Mutational analysis of a minibinder against a Saccharomonospora TilS substrate-binding domain-containing protein

The target is a TilS substrate-binding domain-containing protein from Saccharomonospora, possibly a single domain of it: AARARDGADLLVGVLEPAQAPVRRRVLRRWLLDAGIGDLTDGHLRSVDALVGRWRGQGGVFLPGGVEAYRSRDKLALNFRQSTTGGG

The starting design is a 90-residue minibinder: MESAFRRIFSLAEKYNGRFDAAEVAESATGLSVEEIEEKFSKLSEEEMEKEMKDFRKLFEAAKGDEALFIIIFSAMIDFFLDLAEEKEKQ

This is the structural model for those sequences.
Amino acid sequence: AARARDGADLLVGVLEPAQAPVRRRVLRRWLLDAGIGDLTDGHLRSVDALVGRWRGQGGVFLPGGVEAYRSRDKLALNFRQSTTGGG
Amino acid sequence: MESAFRRIFSLAEKYNGRFDAAEVAESATGLSVEEIEEKFSKLSEEEMEKEMKDFRKLFEAAKGDEALFIIIFSAMIDFFLDLAEEKEKQ
Repeated sequence: AARARDGADLLVGVLEPAQAPVRRRVLRRWLLDAGIGDLTDGHLRSVDALVGRWRGQGGVFLPGGVEAYRSRDKLALNFRQSTTGGG
Repeated sequence: MESAFRRIFSLAEKYNGRFDAAEVAESATGLSVEEIEEKFSKLSEEEMEKEMKDFRKLFEAAKGDEALFIIIFSAMIDFFLDLAEEKEKQ
């Protein structure tokens, strides 16, 4: 289905015009669609800080070994898959 | 007078004319369009308008990006369904 392609990056400029509660709802859907469960309000507030309180901080570690981070004007996800062949 | 449901769907399709709002809403919720419309009917125009201001901004910012539109629209449907459910419990 359309939602399965590319695990879309999320443009910061899209979120900035909205109030924080609405931004967090969109962020929650974005993360859930990417397969991330067990999200807390704390996780969502931390991810939203990459939009509303950006100061060049590092990424936000989420359940399932996933990191949400900001690169320029995009939010993206790093799926830290445990690799069986890591060396 | 159109329902709040129809205005939300019309707004999303206005920003992206190839967007199938009914299909996305049914996929996101597991409910039929009729069920969603019935639940939305519990919301007043004032309640809808208050929240639509932010979602309108998100749709405008995301026009031209179908994947992002789907995420925002789905989040909006979830939000209003939750709001309608809370109102029923009052």

The site combines a nonpolar surface, including target L10, V14, V22, V26 and W30, with the positively charged R25 and R29. The starting binder covers it with helices 4 and 5. All structures and effects on binding are computational predictions, not measurements. Each candidate is made from the running best, initially the starting design, and only improvements are carried forward.

The first candidate carries S74→D, and the predicted verdict is an equivalent binder. Either side chain rests against target R29 from helix 5. Aspartate also lies near target D33, so repulsion may offset any attraction to the arginine.

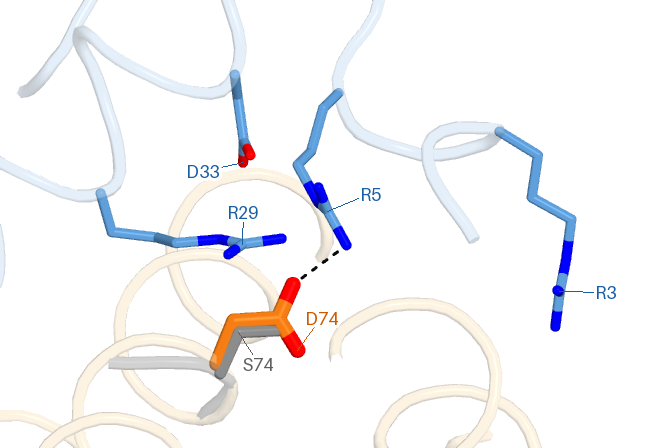
S74→D near target R3, R5, R29 and D33, with the old side chain gray, the new one orange and target residues blue. Throughout, dashed lines are the polar contacts of just the one model drawn; the text follows the consensus of the predictions, so the two can differ.

L68→N is flagged for a large predicted affinity gain. The helix 5 leucine touches target L10 and V14, whereas asparagine stays against L10 and hydrogen-bonds to the backbone of target D9 and L11. Its amide probably anchors this loop in a way that a hydrocarbon cannot. N68 is carried forward.

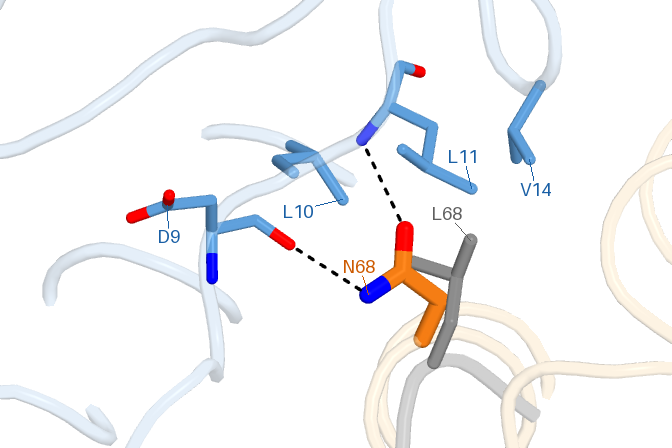
L68→N with target D9, L10, L11 and V14.

Against the running best, the I70→K variant is predicted to bind about the same. Although the position is in helix 5, neither residue makes a lasting target contact in this comparison.

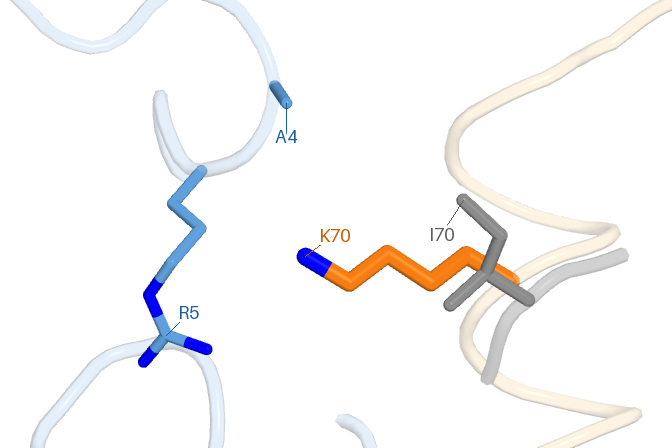
I70→K with target A4 and R5.

Incorporating F55→A and I71→P is expected to reduce affinity sharply. In helix 4, alanine gives up the phenylalanine's contact with target V22. Proline still meets target R29 and W30 but may distort helix 5. Binder L58 also loses target L15, and binder A75 loses target R29. Neither mutation can be blamed individually.

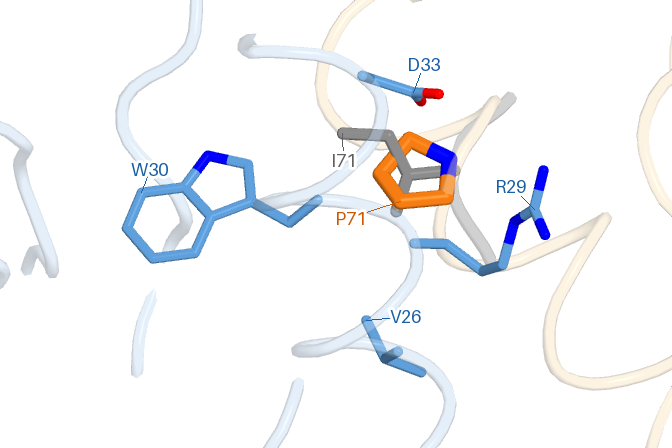
I71→P with target V26, R29, W30 and D33.

The modelled interface after F79→S is more stable. Serine preserves this helix 5 contact with target R25 and adds a hydrogen bond to it, while binder L58 shifts from target L15 to V22. A small polar group may suit the charged arginine better than a bulky ring does. S79 is carried forward.

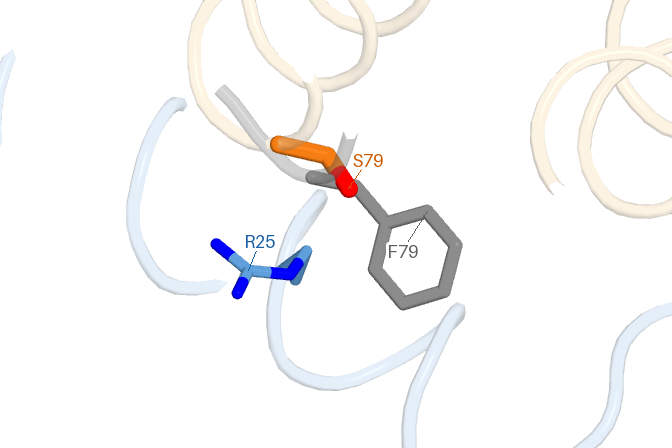
F79→S with target R25.

The computed call for K57→L with S74→A is that binding is flat. Binder position 57, in helix 4, only grazes target P17 either way, and alanine retains the contact with target R29, suggesting that the serine hydroxyl is dispensable. Binder L58 gains target V26, while binder S79 loses its hydrogen bond to target R25.

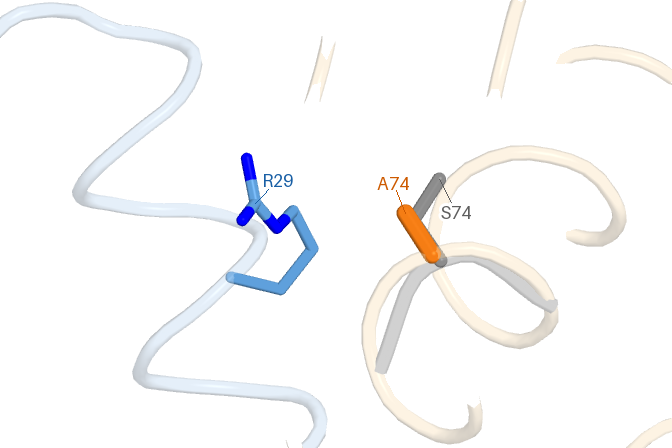
S74→A with target R29.

For N68→V, the predicted verdict is an impaired binder. Valine touches target L10 and V14, as leucine did, but cannot hydrogen-bond to the loop through its side chain. Binder L58 trades target V22 for V14, binder I72 leaves V14, and binder S79 loses its hydrogen bond. The result supports the inference that position 68 benefits from pairing with the target backbone.

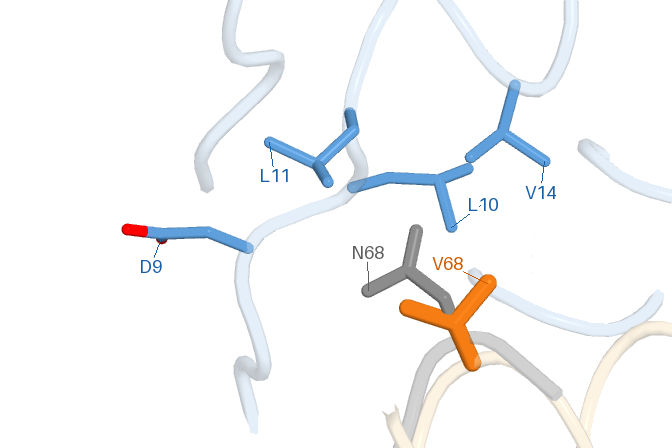
N68→V with target D9, L10, L11 and V14.

D78→W is flagged for a predicted affinity loss. Tryptophan lies against target R29 but removes the salt bridge from helix 5, and the backbone hydrogen bond between binder A28 and that arginine also disappears. Aromatic bulk appears to be a poor substitute for charge pairing here.

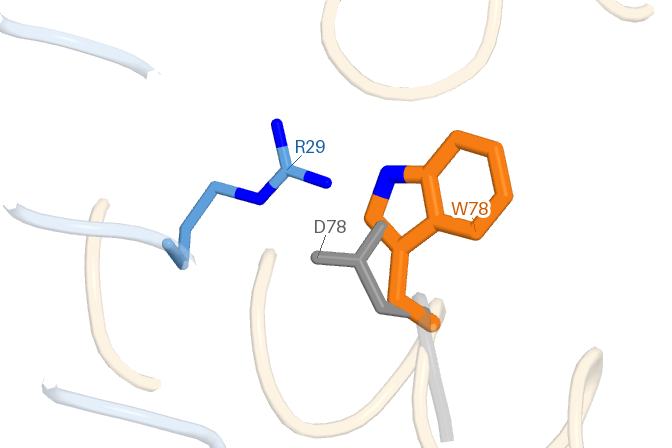
D78→W with target R29.

Compared with the running best, the candidate with E2→G and A28→S is predicted to bind tighter. Binder position 2, in helix 1, has no persistent target contact before or after. In helix 2, S28 only brushes target R29, where A28 made a backbone hydrogen bond, and binder S79 loses its hydrogen bond to target R25. These contacts do not explain the gain, and neither mutation is tested alone. Both are carried forward.

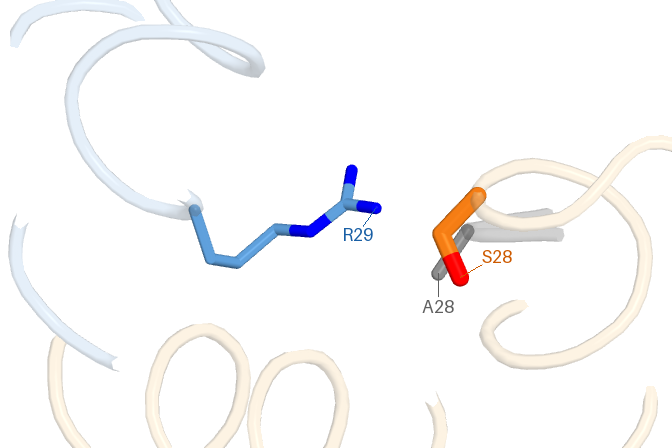
A28→S with target R29.

Incorporating A61→R and K87→L is not expected to alter affinity. Arginine in helix 4 keeps target V14 and reaches P17, but binder L58 and I72 lose target A18 and V14, respectively. Binder position 87, in helix 5, stays out of the interface.

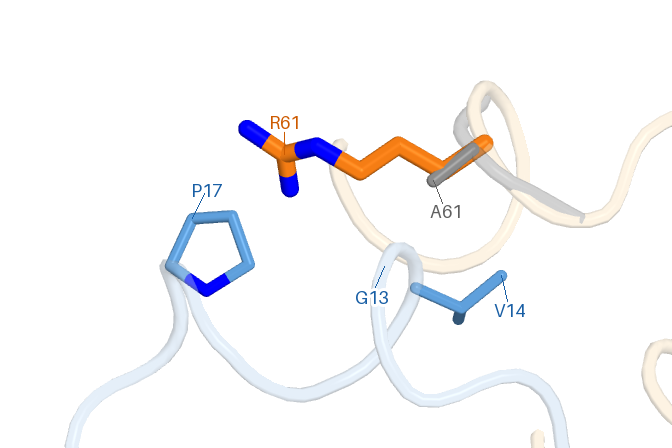
A61→R with target G13, V14 and P17.

The modelled interface after A75→L is far less stable. Alanine in helix 5 fits against target V26 and R29, while leucine meets R25 and V26. Binder I72 gains target V26, but binder D54 and F55 lose target V22, and binder L58 loses target A18. The larger side chain probably wedges helix 4 away from the site.

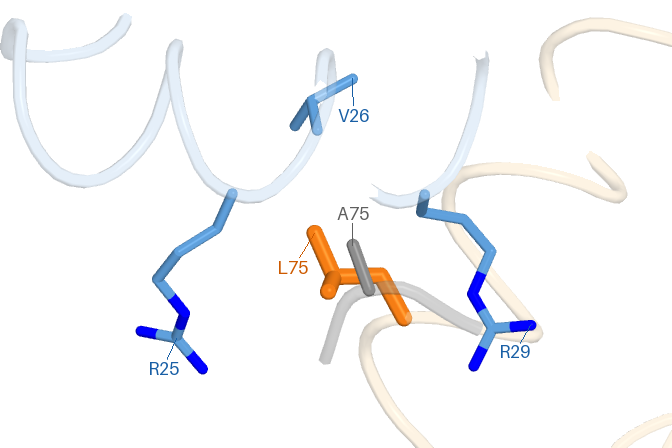
A75→L with target R25, V26 and R29.

For A61→R alone, the computed call is unchanged binding. Arginine again adds target P17 to its V14 contact while binder I72 loses V14, an exchange that may cancel out.

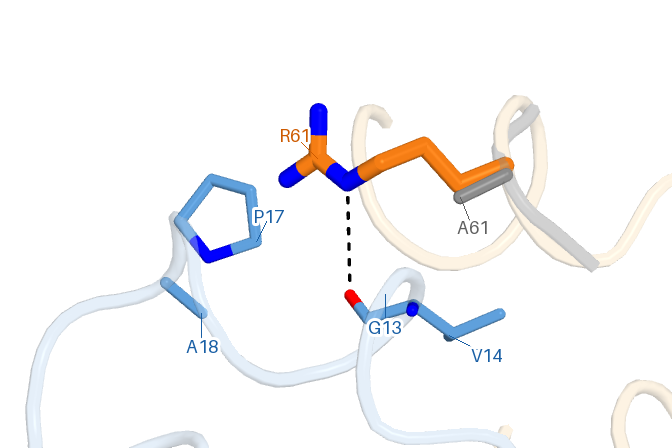
A61→R with target G13, V14, P17 and A18.

The E46→K candidate is predicted to be an equivalent binder. This helix 4 position does not engage the target with either charge.

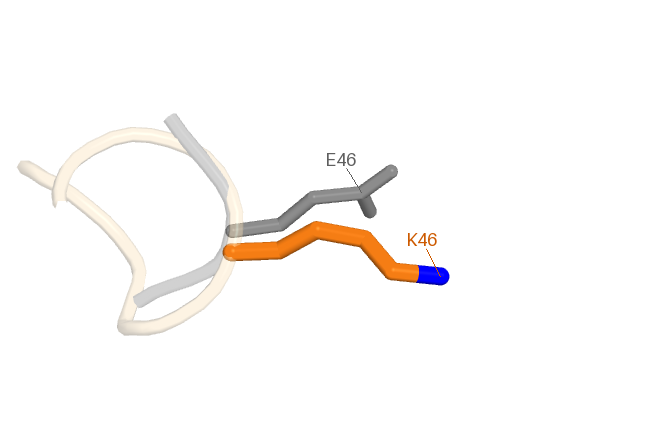
E46→K, with no target residue close enough to draw.

E45→D is flagged as neutral for predicted affinity. It shortens an acidic side chain in helix 4, and neither form holds a target contact.

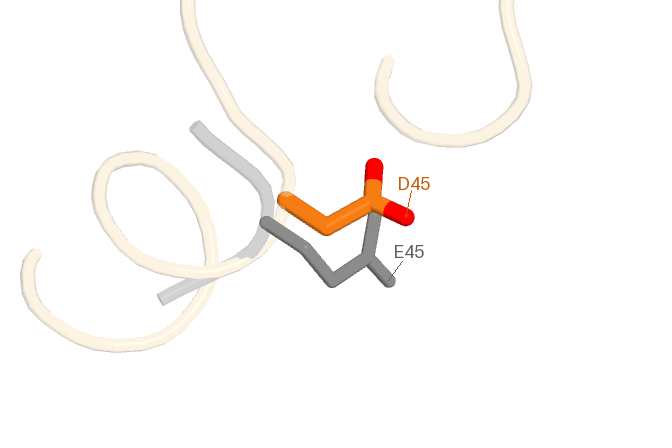
E45→D, with no target residue near enough to show.

Set beside the running best, the D54→P variant is expected to bind about equally. Both residues touch target V22, and binder S79 regains its hydrogen bond to target R25. Proline often disrupts helices but appears tolerated at this point in helix 4.

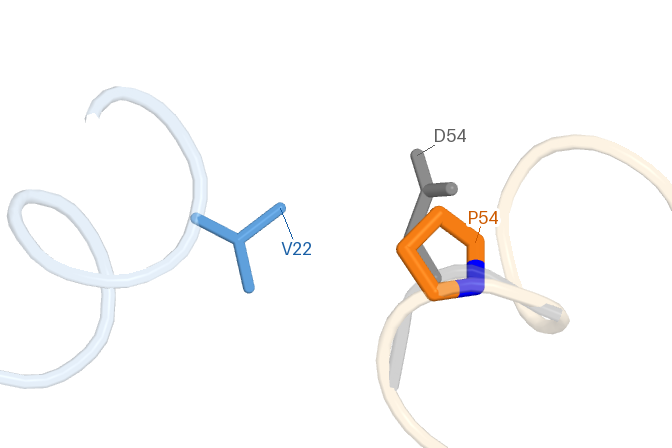
D54→P with target V22.

Incorporating I71→D is predicted to reduce affinity greatly. The isoleucine's contact with target W30 is lost, and a negative charge arrives near target D33. Binder A75 shifts from target R29 to R25, and binder I72 gains target V26. Lost nonpolar packing and charge repulsion probably both contribute.

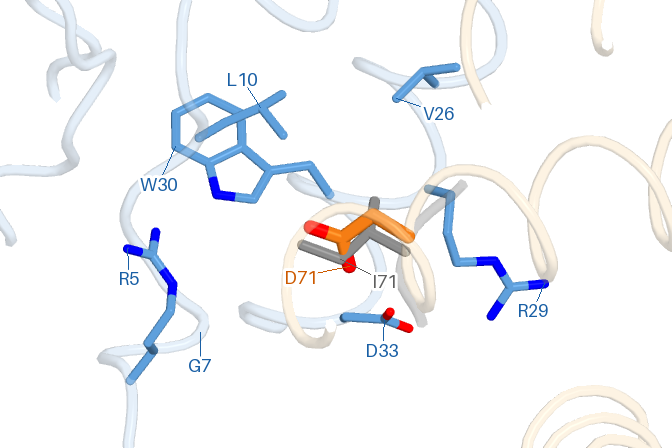
I71→D with target R5, L10, V26, R29, W30 and D33.

The modelled interface after S27→E is about as stable as before. This helix 2 position exchanges a hydrogen bond to target R5 for a salt bridge with target R3, apparently an even trade.

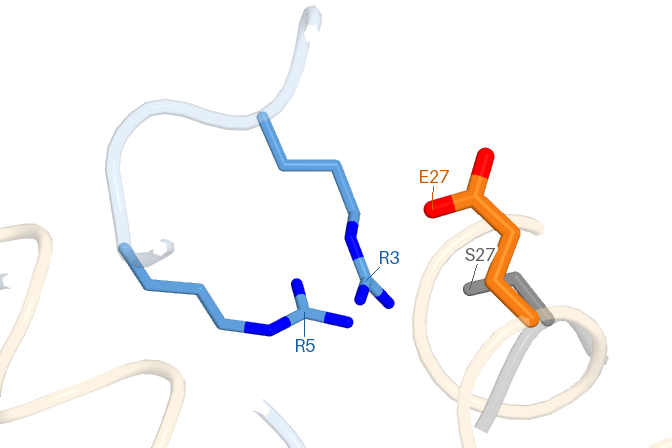
S27→E with target R3 and R5.

The computed call for I71→Q is that binding is sharply down. Glutamine still touches target W30 and hydrogen-bonds to its backbone and to target D33. Binder F55 also gains target R25, and binder L58 gains target V14 and L15. The added contacts do not account for the loss. Since glutamine is neutral, a likely cost shared with aspartate is the burial of a polar group where isoleucine fits.

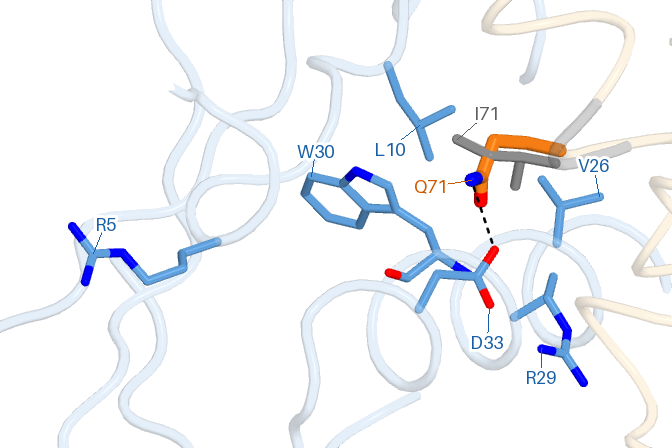
I71→Q with target R5, L10, V26, R29, W30 and D33.

For I71→E with A75→I, the predicted verdict is a severely impaired binder. The original residues contact target W30 and target V26 and R29, respectively, but the variant cannot be placed reliably, so its contacts are unknown. Charge at binder position 71 and bulk at 75 are both plausible causes, and their effects cannot be separated.

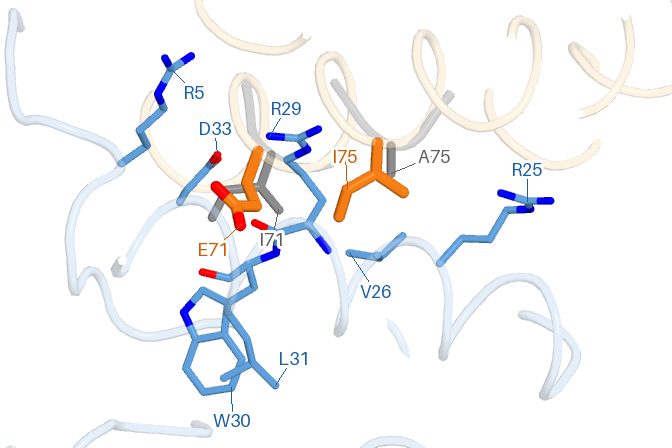
I71→E and A75→I laid onto the earlier design's pose, with target R5, R25, V26, R29, W30, L31 and D33.

The best design overall carries E2→G, A28→S, L68→N and F79→S: MGSAFRRIFSLAEKYNGRFDAAEVAESSTGLSVEEIEEKFSKLSEEEMEKEMKDFRKLFEAAKGDEANFIIIFSAMIDSFLDLAEEKEKQ

It is predicted to bind far better than the starting design, and its interface is modelled with confidence.

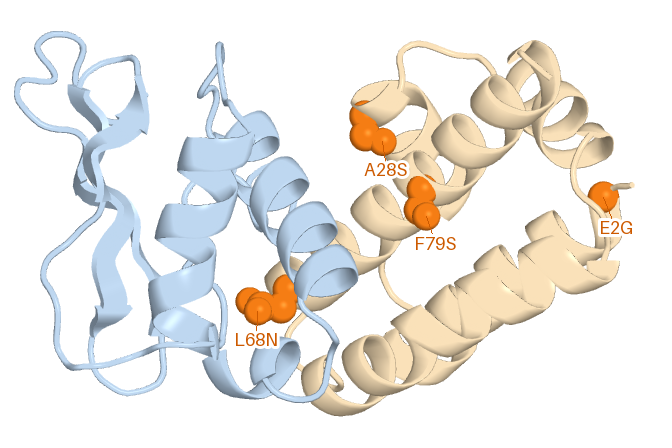
The whole final complex, with the target pale blue, the binder pale orange and side chains that differ from the start as orange spheres.

The predictions favor a binder whose helix 5 combines a close nonpolar fit with well-placed polar groups. They call for asparagine at position 68 to hydrogen-bond to the backbone of target D9 and L11, isoleucine at 71 against target W30, and a small alanine at 75 against target V26 and R29. Around the arginines, they favor an acidic binder D78 paired with target R29, and serine over phenylalanine at 79 beside target R25, although the serine's hydrogen bond does not persist. Binder D82 also forms a salt bridge with target R25 but is untested.

In helix 4, binder F55, L58, A61 and A62 cover the nonpolar patch of target V14, A18 and V22, though their individual importance is not established. Binder G2 and S28 are favored as a pair, for reasons that remain unclear. The mutations tried at binder positions 27, 45, 46, 54, 57, 61, 70, 74 and 87 make little predicted difference. The predictions argue against leucine or valine at 68, polar or acidic residues and possibly proline at 71, added bulk at 75, and trading the acid at 78 for an aromatic ring.